# Designing an antibody against the toxin HicA

One lysine stands apart at this site on HicA, a bacterial toxin: it sits on a strand, while the rest of the site lies in helices and loops. The binder is an antibody Fv with a heavy chain (HC) and a light chain (LC). All structures and outcomes here are computed predictions, and none comes from an assay.

Target sequence: MTEKQKRLKADEIIKILSANGFEKAGQKGSHQKWKNNTTGKQVIVPYHKGKQLPIGTLKSIIEGSGIPGKQWK

Starting design: VH: DVQLQESGPGLVKPSQSLSLTCSVTGYSITRGLGWNWIRQFPGNKLEWMGYIQGAGNTNYNPSLKNRVSITRDTSKNQFFLKLNSVTAEDTARYYCTRFENFKMYWGQGTLVTVSA VL: DIVMTQSQKFMSTSVGDRVSITCKASQNIRSDVAWYQQKPGQSPKLLIYSASNRHTGVPDRFTGSGSGTDFTLTINNMKSEDLADYFCQQHWDWHVTFGAGTKLELK

Structure prediction before any mutation:
């Protein structure tokens, strides 16, 4: 049995991004832009309080962030 | 476009320090998540030695017991490896690498032999 | 440390064969494995990252599969230029670790 990526809520994602040097850089509607100014990475987090993100969107955020998977478990 | 090139002495005597330079072109070392040193021993075993990140923070393989330090000169876009108190067991090909989006990009590697 | 085990040090194969190289992680790392090809005198070359994502320019005869602890690199229609050492590497943690490698040889 393989361990799947746990779905996360936007606030949980933002906490991990913040711990890894990302800062909120803008917002358009529910979409928040988070940017790490040291690395130049940016990701878009769809923010809907209390709602888990679709797994595909979460995986795109993880890959775009460059943060190792251990921190997203 | 991003290239990494290792340089430094190919022969080091036991108990001395090994010092290597990685020269980076096409990308600033003040950016990015991982500027690494990795070595490959005779027999092909690969060992991660440590990194310096774009922000300047470092992380080292604890198996090297604080013999390793990684520093940089941002004005020359270079980062450096220093390995103290070497023995013959430190004979290896040393690579500098860029780790980006879970992909590792390797320099050519430079052979360092530790021998009396 | 996360130990990456490639139980096959050598594999004998022929041109045109389908070859599968395995790698086992000492803990669940989801899909956080990369595969590298290394030819004599050359640095490692990235083939696959995140278990199954082919790096740009890598022929589609190279495929990666697996999740959790068990991972496989498969070469379909083996070519003579594919004779090399192959290494798995976990990128689950900042402290990356590598398998010991699998050398493909001609029968």
């Amino acid at each position: 049995m393989t361990e799947k990526q746990k779905r996360l809520k936007a606030d949980e994602i933002i906490k991990i991004l913040s711990a890894n040097g990302f800062e909120k850089a803008g917002q358009k509607g529910s979409h928040q832009k988070w940017k790490n100014n040291t690395t130049g990475k940016q990701v878009i987090v769809p923010y809907h309080k209390g709602k888990q993100l679709p797994i595909g969107t979460l995986k795109s955020i993880i890959e775009g962030s460059g943060i190792p998977g251990k921190q997203w478990k | 476009d991003v290239q990494l090139q290792e340089s430094g002495p190919g022969l080091v005597k036991p108990s001395q320090s090994l010092s290597l330079t990685c020269s980076v072109t096409g990308y600033s070392i003040t950016r990015g998540l991982g500027w690494n040193w990795i070595r490959q021993f005779p027999g092909n075993k690969l060992e991660w030695m440590g990194y310096i990140q774009g922000a300047g923070n470092t992380n080292y393989n604890p198996s090297l017991k604080n013999r390793v330090s990684i520093t940089r000169d941002t004005s020359k876009n270079q980062f450096f490896l220093k390995l103290n108190s070497v023995t013959a067991e430190d004979t290896a090909r040393y690579y500098c690498t860029r780790f980006e989006n879970f992909k590792m990009y390797w320099g050519q590697g430079t052979l360092v032999t530790v021998s009396a | 440390d996360i130990v990456m085990t490639q139980s096959q040090k050598f594999m004998s194969t022929s041109v045109g064969d389908r070859v599968s190289i395995t790698c086992k992680a000492s803990q669940n790392i989801r899909s956080d494995v990369a595969w590298y090809q290394q030819k004599p005198g050359q640095s490692p070359k990235l083939l696959i990252y995140s278990a199954s994502n082919r790096h740009t320019g890598v022929p589609d005869r190279f495929t990666g599969s697996g999740s959790g602890t068990d991972f496989t690199l498969t070469i379909n229609n083996m070519k003579s230029e594919d004779l090399a050492d192959y290494f798995c590497q976990q990128h689950w943690d900042w402290h990356v670790t590598f398998g010991a490698g699998t050398k493909l040889e001609l029968k």

Binder residues carry HC or LC, and unprefixed residues, such as that lysine, K41, are the target's. Numbering runs sequentially along each chain. Each variant is built on the best design so far and compared with it.

## HC R31Y and HC E100N

Problem: HC R31, in CDR-H1, grazes T38, T39 and G40, while HC E100, in CDR-H3, forms a salt bridge with K41. How is predicted binding affected by HC R31Y with HC E100N?

Solution: Negatively, so the starting design stays. The variant cannot be placed confidently on the target. Both changes remove a charge, but neither can be singled out.

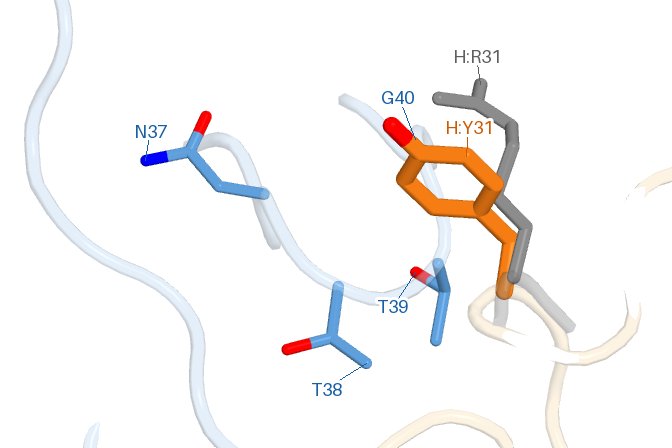
HC R31Y is overlaid on the earlier pose near target N37 to G40, with the old side chain gray, the new one orange and the target blue. Only one of the repeated predictions is pictured each time, with dashes for its possible hydrogen bonds; the text goes by what most predictions agree on, which may be fewer bonds.

## HC R31Y, LC D32F and LC D93A

Problem: HC R31 skims the T38 loop, LC D32 brushes G69, and LC D93 makes a salt bridge with K70. Is binding enhanced by putting tyrosine, phenylalanine and alanine in their respective places?

Solution: No, it is predicted to be diminished, and the changes are dropped. No reliable pose emerges. Alanine cannot pair with the charge on K70, which is one possible cost.

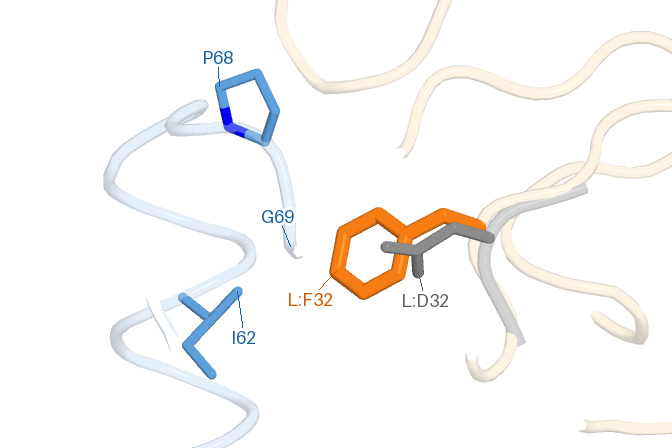
LC D32F is overlaid on the earlier pose beside target I62, P68 and G69.

## HC N101W and HC F102W

Problem: In CDR-H3, HC N101 hydrogen-bonds to K41, and HC F102 rests against I62, E63, G66 and I67. Could two tryptophans give the binder a tighter hold?

Solution: No, the modelled hold is looser, and the starting design remains. The binding position becomes uncertain. Adjacent large rings may crowd the end of the target's helix, and tryptophan lacks the amide oxygen that suits a lysine.

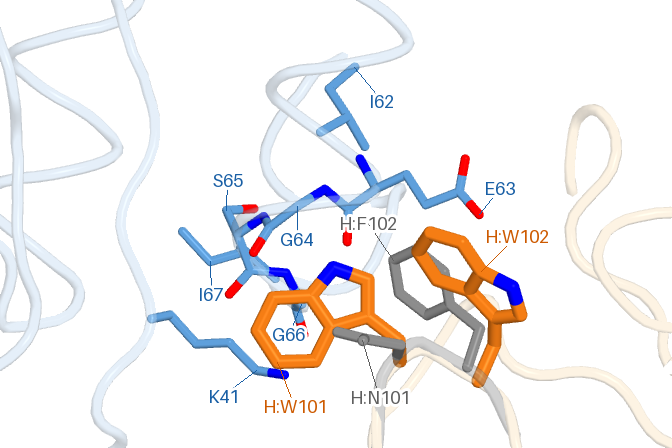
HC N101W and HC F102W are overlaid on the earlier pose near target K41 and I62 to I67.

## HC E100N and LC N28I

Problem: HC E100 pairs with K41, and LC N28, in CDR-L1, lies against E3. Does HC E100N with LC N28I leave binding intact?

Solution: Yes, and it is predicted to improve it, so both changes carry forward. HC N100 hydrogen-bonds to K41, suggesting that a neutral partner can serve this lysine. LC I28 covers T2 as well as E3, and HC G32 gains a backbone-to-backbone hydrogen bond with T38. HC E100N also appeared in a losing variant, so its effect may depend on its company.

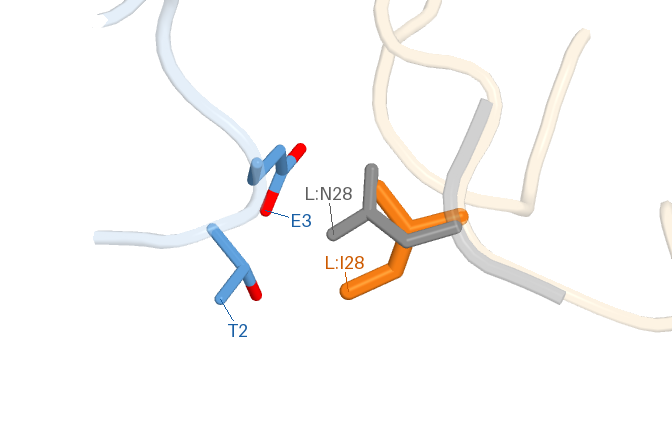
LC N28I is shown beside target T2 and E3.

## HC G54I, LC R30G and LC Y49W

Problem: LC R30 lies along E3, K4, Q5 and K73, hydrogen-bonding to Q5 and to the backbone of T2 and K4. HC G54 grazes T38, and the framework residue LC Y49 grazes E63. Does a variant with HC G54I, LC R30G and LC Y49W enhance binding?

Solution: No, it greatly reduces predicted binding and is set aside. No convincing complex forms in the model. Glycine has neither arginine's reach nor its side-chain donors, so losing the grip on the target's N-terminus is a plausible cause, though the two bulkier residues may contribute.

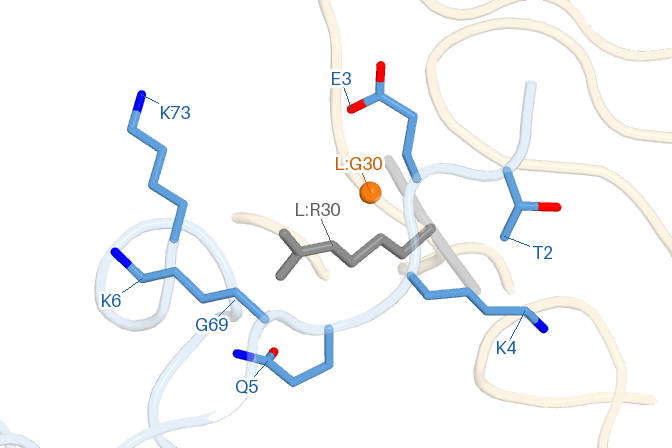
LC R30G is shown near target T2 to K6 and K73.

## LC I28L, LC R30S and LC N53M

Problem: LC I28 covers T2 and E3, LC R30 bonds to the same N-terminal stretch, and LC N53 just reaches E63. How is predicted binding affected by leucine, serine and methionine at these respective positions?

Solution: Very negatively, and nothing is kept. The pose is unreliable. Serine can hydrogen-bond but is probably too short to span this stretch. Both losses of LC R30 point the same way, although neither isolates it.

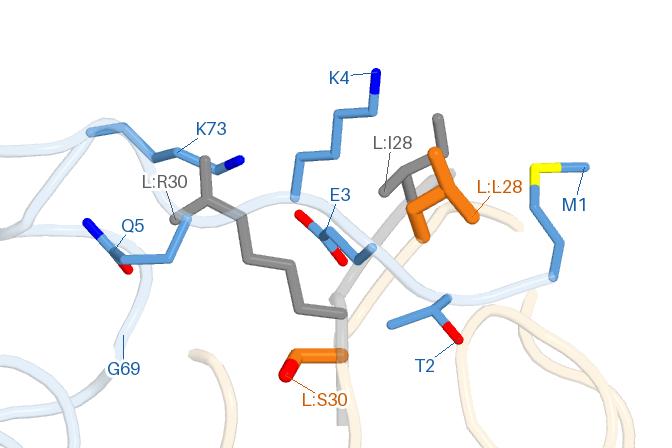
LC R30S and LC I28L are shown near target M1 to Q5 and K73.

## HC G32S, HC F102M and LC D93W

Problem: HC G32 bonds to the T38 backbone, HC F102 sits on E63, G66 and I67, and LC D93 pairs with K70. Is binding enhanced by the HC G32S, HC F102M and LC D93W variant?

Solution: No, it is sharply diminished in the prediction, and the best design so far stands. With no dependable pose, the cause stays open: glycine's backbone freedom, a flat aromatic ring and a charge pair all go at once.

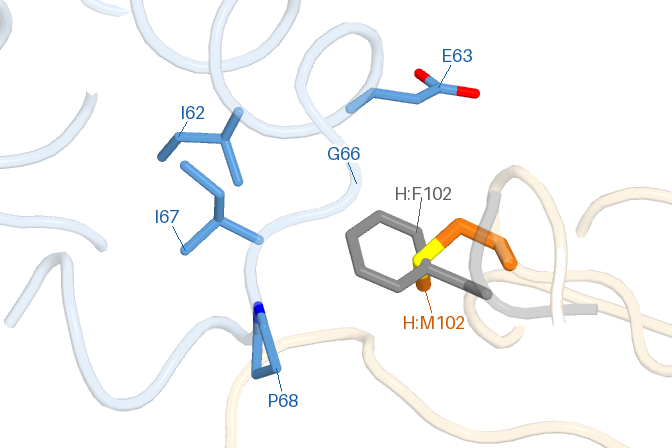
HC F102M is overlaid on the earlier pose near target I62, E63 and G66 to P68.

## HC L33Q and HC Q53N

Problem: HC L33, in CDR-H1, nestles against T39 and G66, while HC Q53, in CDR-H2, makes no lasting target contact. Could HC L33Q with HC Q53N give a tighter hold?

Solution: Yes, a much tighter predicted hold, and both changes are adopted. HC Q33 keeps leucine's contacts and adds hydrogen bonds to the backbone of S65 and G66. HC N101 also gains one to the E63 backbone. Carbonyls at the end of a helix often lack partners, which an amide can supply and leucine cannot. That is the likely explanation, although HC N53, still out of steady contact, could help indirectly.

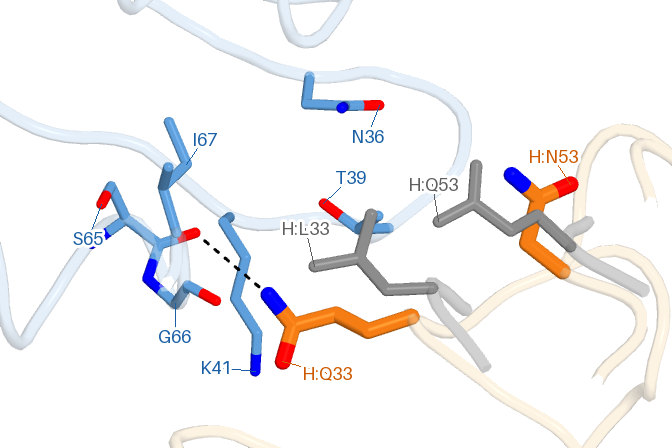
HC L33Q and HC Q53N are shown with target T39, K41, S65 and G66.

## HC R31Y and HC A55T

Problem: HC R31 now brushes N37 and T38, and HC A55, in CDR-H2, brushes T38. Does HC R31Y with HC A55T leave binding intact?

Solution: No, it severely impairs predicted binding, and this variant is discarded. The model settles on no trustworthy pose. Such faint original contacts do not explain so large a loss.

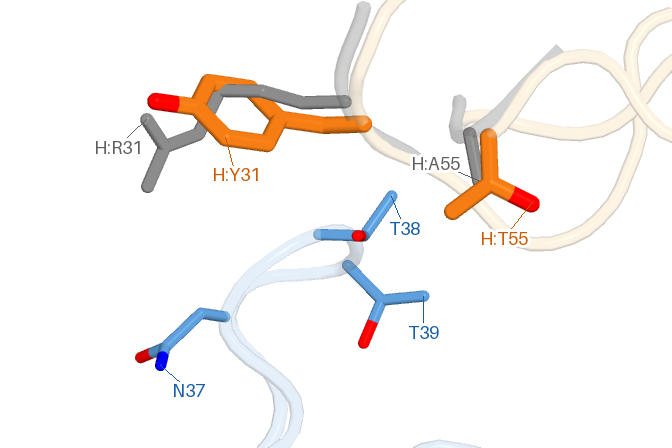
HC R31Y and HC A55T are overlaid on the earlier pose beside target N37, T38 and T39.

## HC A55T, HC F102M and LC W94S

Problem: HC A55 grazes T38, HC F102 covers E63, G66 and I67, and LC W94, in CDR-L3, leans on P68. Does substituting threonine, methionine and serine, respectively, enhance binding?

Solution: No, computed binding falls steeply, so the best design so far is unchanged. The variant's placement is uncertain. Aromatic rings pack well against glycine and proline, and removing both rings may leave the G66 to P68 loop poorly covered.

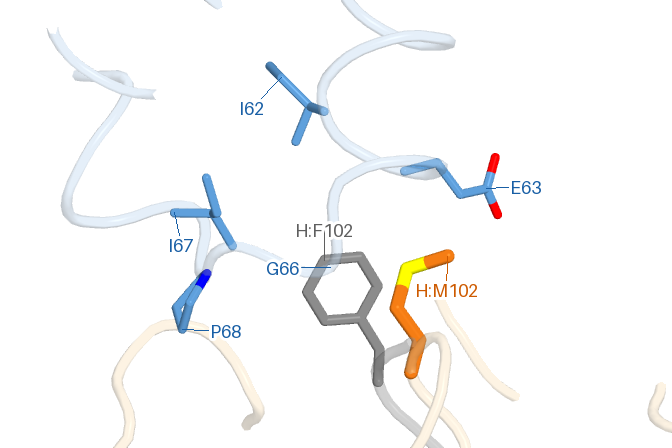
HC F102M is overlaid on the earlier pose beside target E63, G66, I67 and P68.

## HC R31N, HC G32S and LC I28P

Problem: HC R31 skims N37 and T38, HC G32 bonds to the T38 backbone, and LC I28 now lies against M1 and E3. How is predicted binding affected by HC R31N, HC G32S and LC I28P?

Solution: Very negatively, and none is retained. HC S32 loses the backbone bond and only grazes T39. HC N31 brushes T38 and T39, and LC P28 keeps just a faint touch on E3. HC A55 settles against T38, but that apparently cannot offset weaker contact in both chains.

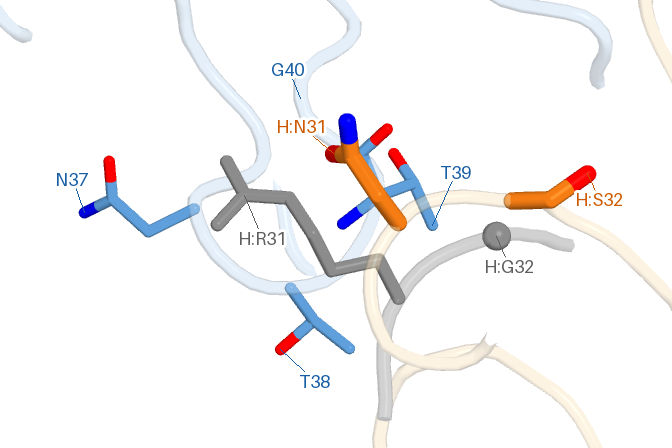
HC R31N and HC G32S are shown beside target N37 to G40.

## HC Y27H, HC G32Q and HC Q33W

Problem: In CDR-H1, HC Y27 grazes T39, HC G32 bonds to T38, and HC Q33 bonds to the S65 and G66 backbone. Is binding enhanced by histidine, glutamine and tryptophan in their respective places?

Solution: No, it is expected to be greatly diminished, and the changes are dropped. No clear pose is found. Added bulk may keep this loop from approaching the target's backbone, and tryptophan is unlikely to reproduce glutamine's bonds.

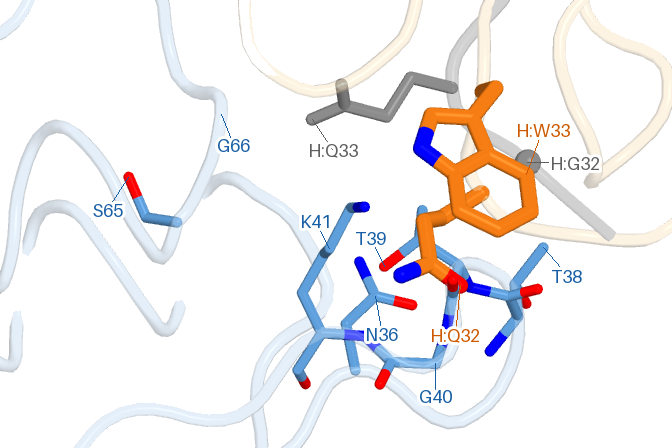
HC Q33W and HC G32Q are overlaid on the earlier pose near target T38 to K41, S65 and G66.

## LC I28F, LC W92Q and LC W94N

Problem: LC W92 touches M1, G69, K70 and K73, with backbone-to-backbone bonds to G69 and K70. LC W94 rests on P68, and LC I28 on M1 and E3. Could LC I28F, LC W92Q and LC W94N tighten the hold?

Solution: No, the predicted hold is far looser, and the variant is set aside. Its pose is doubtful. Small amides probably cannot replace the broad tryptophan surfaces, which may also position CDR-L3 for its backbone bonds.

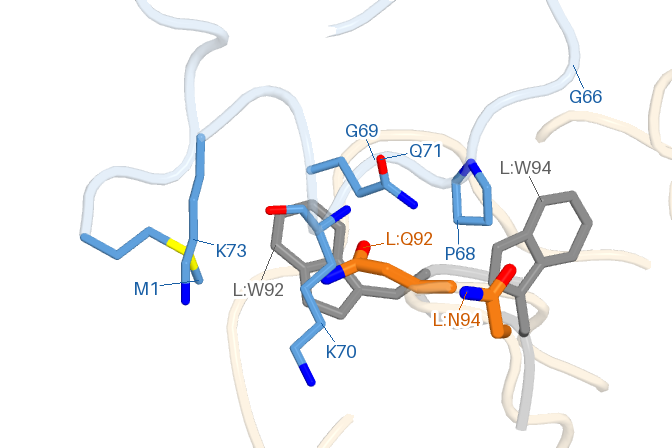
LC W92Q and LC W94N are overlaid on the earlier pose near target M1, P68 to Q71 and K73.

## LC W92D and LC D93Y

Problem: LC W92 lies across G69, K70 and K73, and LC D93 forms its salt bridge with K70. Does LC W92D with LC D93Y leave binding intact?

Solution: No, it heavily impairs modelled binding, and neither change is kept. The complex cannot be predicted with confidence. The pair still offers a ring and an acid, but in reverse order, suggesting that their exact placement matters.

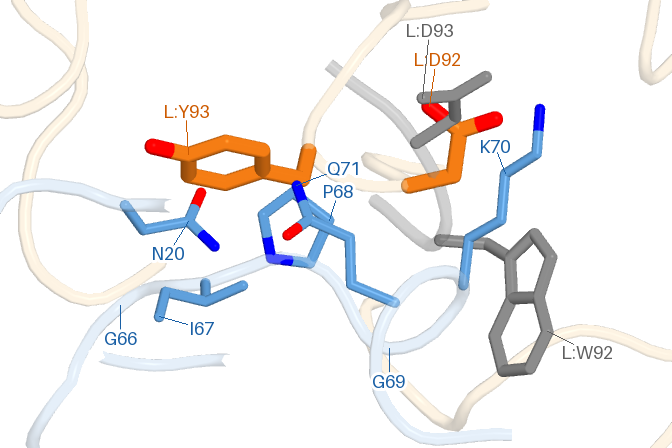
LC W92D and LC D93Y are overlaid on the earlier pose near target G66 to Q71.

## HC R31Y, HC A55T and HC M104L

Problem: HC R31 brushes N37 and T38, HC A55 brushes T38, and HC M104, in CDR-H3, has no lasting target contact. Does the HC R31Y, HC A55T and HC M104L variant enhance binding?

Solution: Yes, it enhances predicted binding, and all three changes are kept. HC Y31 and HC T55 both press against T38. The same pair fared much worse on the same parent without HC M104L, so that change makes the difference here. HC L104 makes no steady target contact either, so it may act by adjusting CDR-H3 or the packing between the chains.

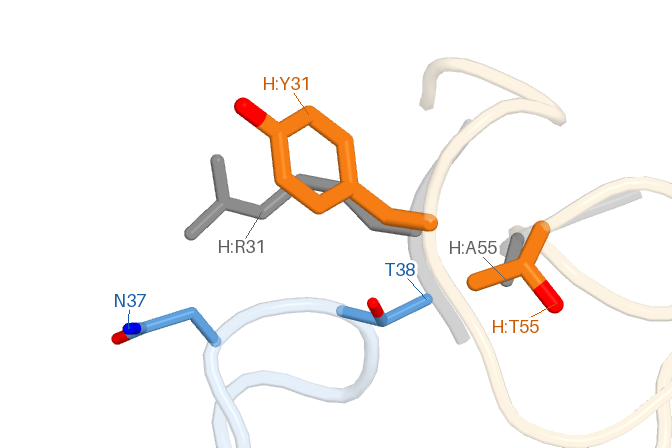
HC R31Y and HC A55T are shown beside target N37 and T38.

## What the target wants

The best design overall carries HC R31Y, HC L33Q, HC Q53N, HC A55T, HC E100N, HC M104L and LC N28I. It is predicted to bind far better than the start, with moderate confidence in its interface.

Final design: VH: DVQLQESGPGLVKPSQSLSLTCSVTGYSITYGQGWNWIRQFPGNKLEWMGYINGTGNTNYNPSLKNRVSITRDTSKNQFFLKLNSVTAEDTARYYCTRFNNFKLYWGQGTLVTVSA VL: DIVMTQSQKFMSTSVGDRVSITCKASQIIRSDVAWYQQKPGQSPKLLIYSASNRHTGVPDRFTGSGSGTDFTLTINNMKSEDLADYFCQQHWDWHVTFGAGTKLELK

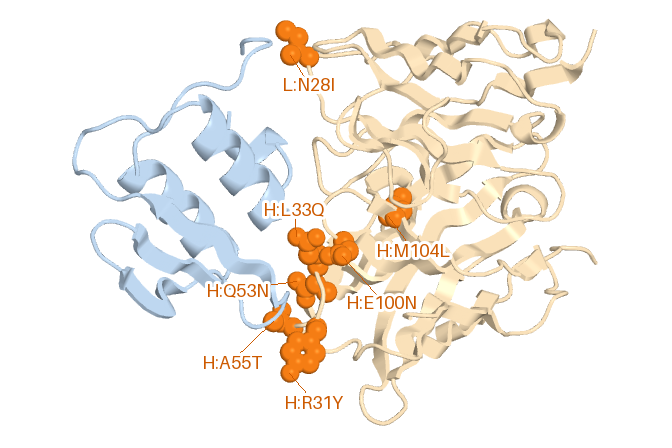
The final complex shows the target in pale blue, the binder in pale orange and the side chains that differ from the start as orange spheres.

In the heavy chain, the predictions favor amides: HC Q33 for the G66 backbone, HC N100 for K41, and HC N101 for both K41 and the E63 backbone. They favor phenylalanine at HC 102 over G66 and I67, and glycine at HC 32 for a close approach to T38. HC Y31 and HC T55 add packing on T38, but win only alongside HC L104.

In the light chain, they favor hydrophobic LC I28 and long, hydrogen-bonding LC R30 along the target's N-terminus. The stretch from P68 to K73 suits tryptophans at LC 92 and LC 94, with acidic LC D93 between them facing K70.

The predictions disfavor shortening LC R30, giving HC G32 a side chain, putting tryptophan at HC 33, 101 or 102, and stripping the rings or the acid from the CDR3 loops as they now stand. Every variant combines changes, so these preferences for single positions remain inferences.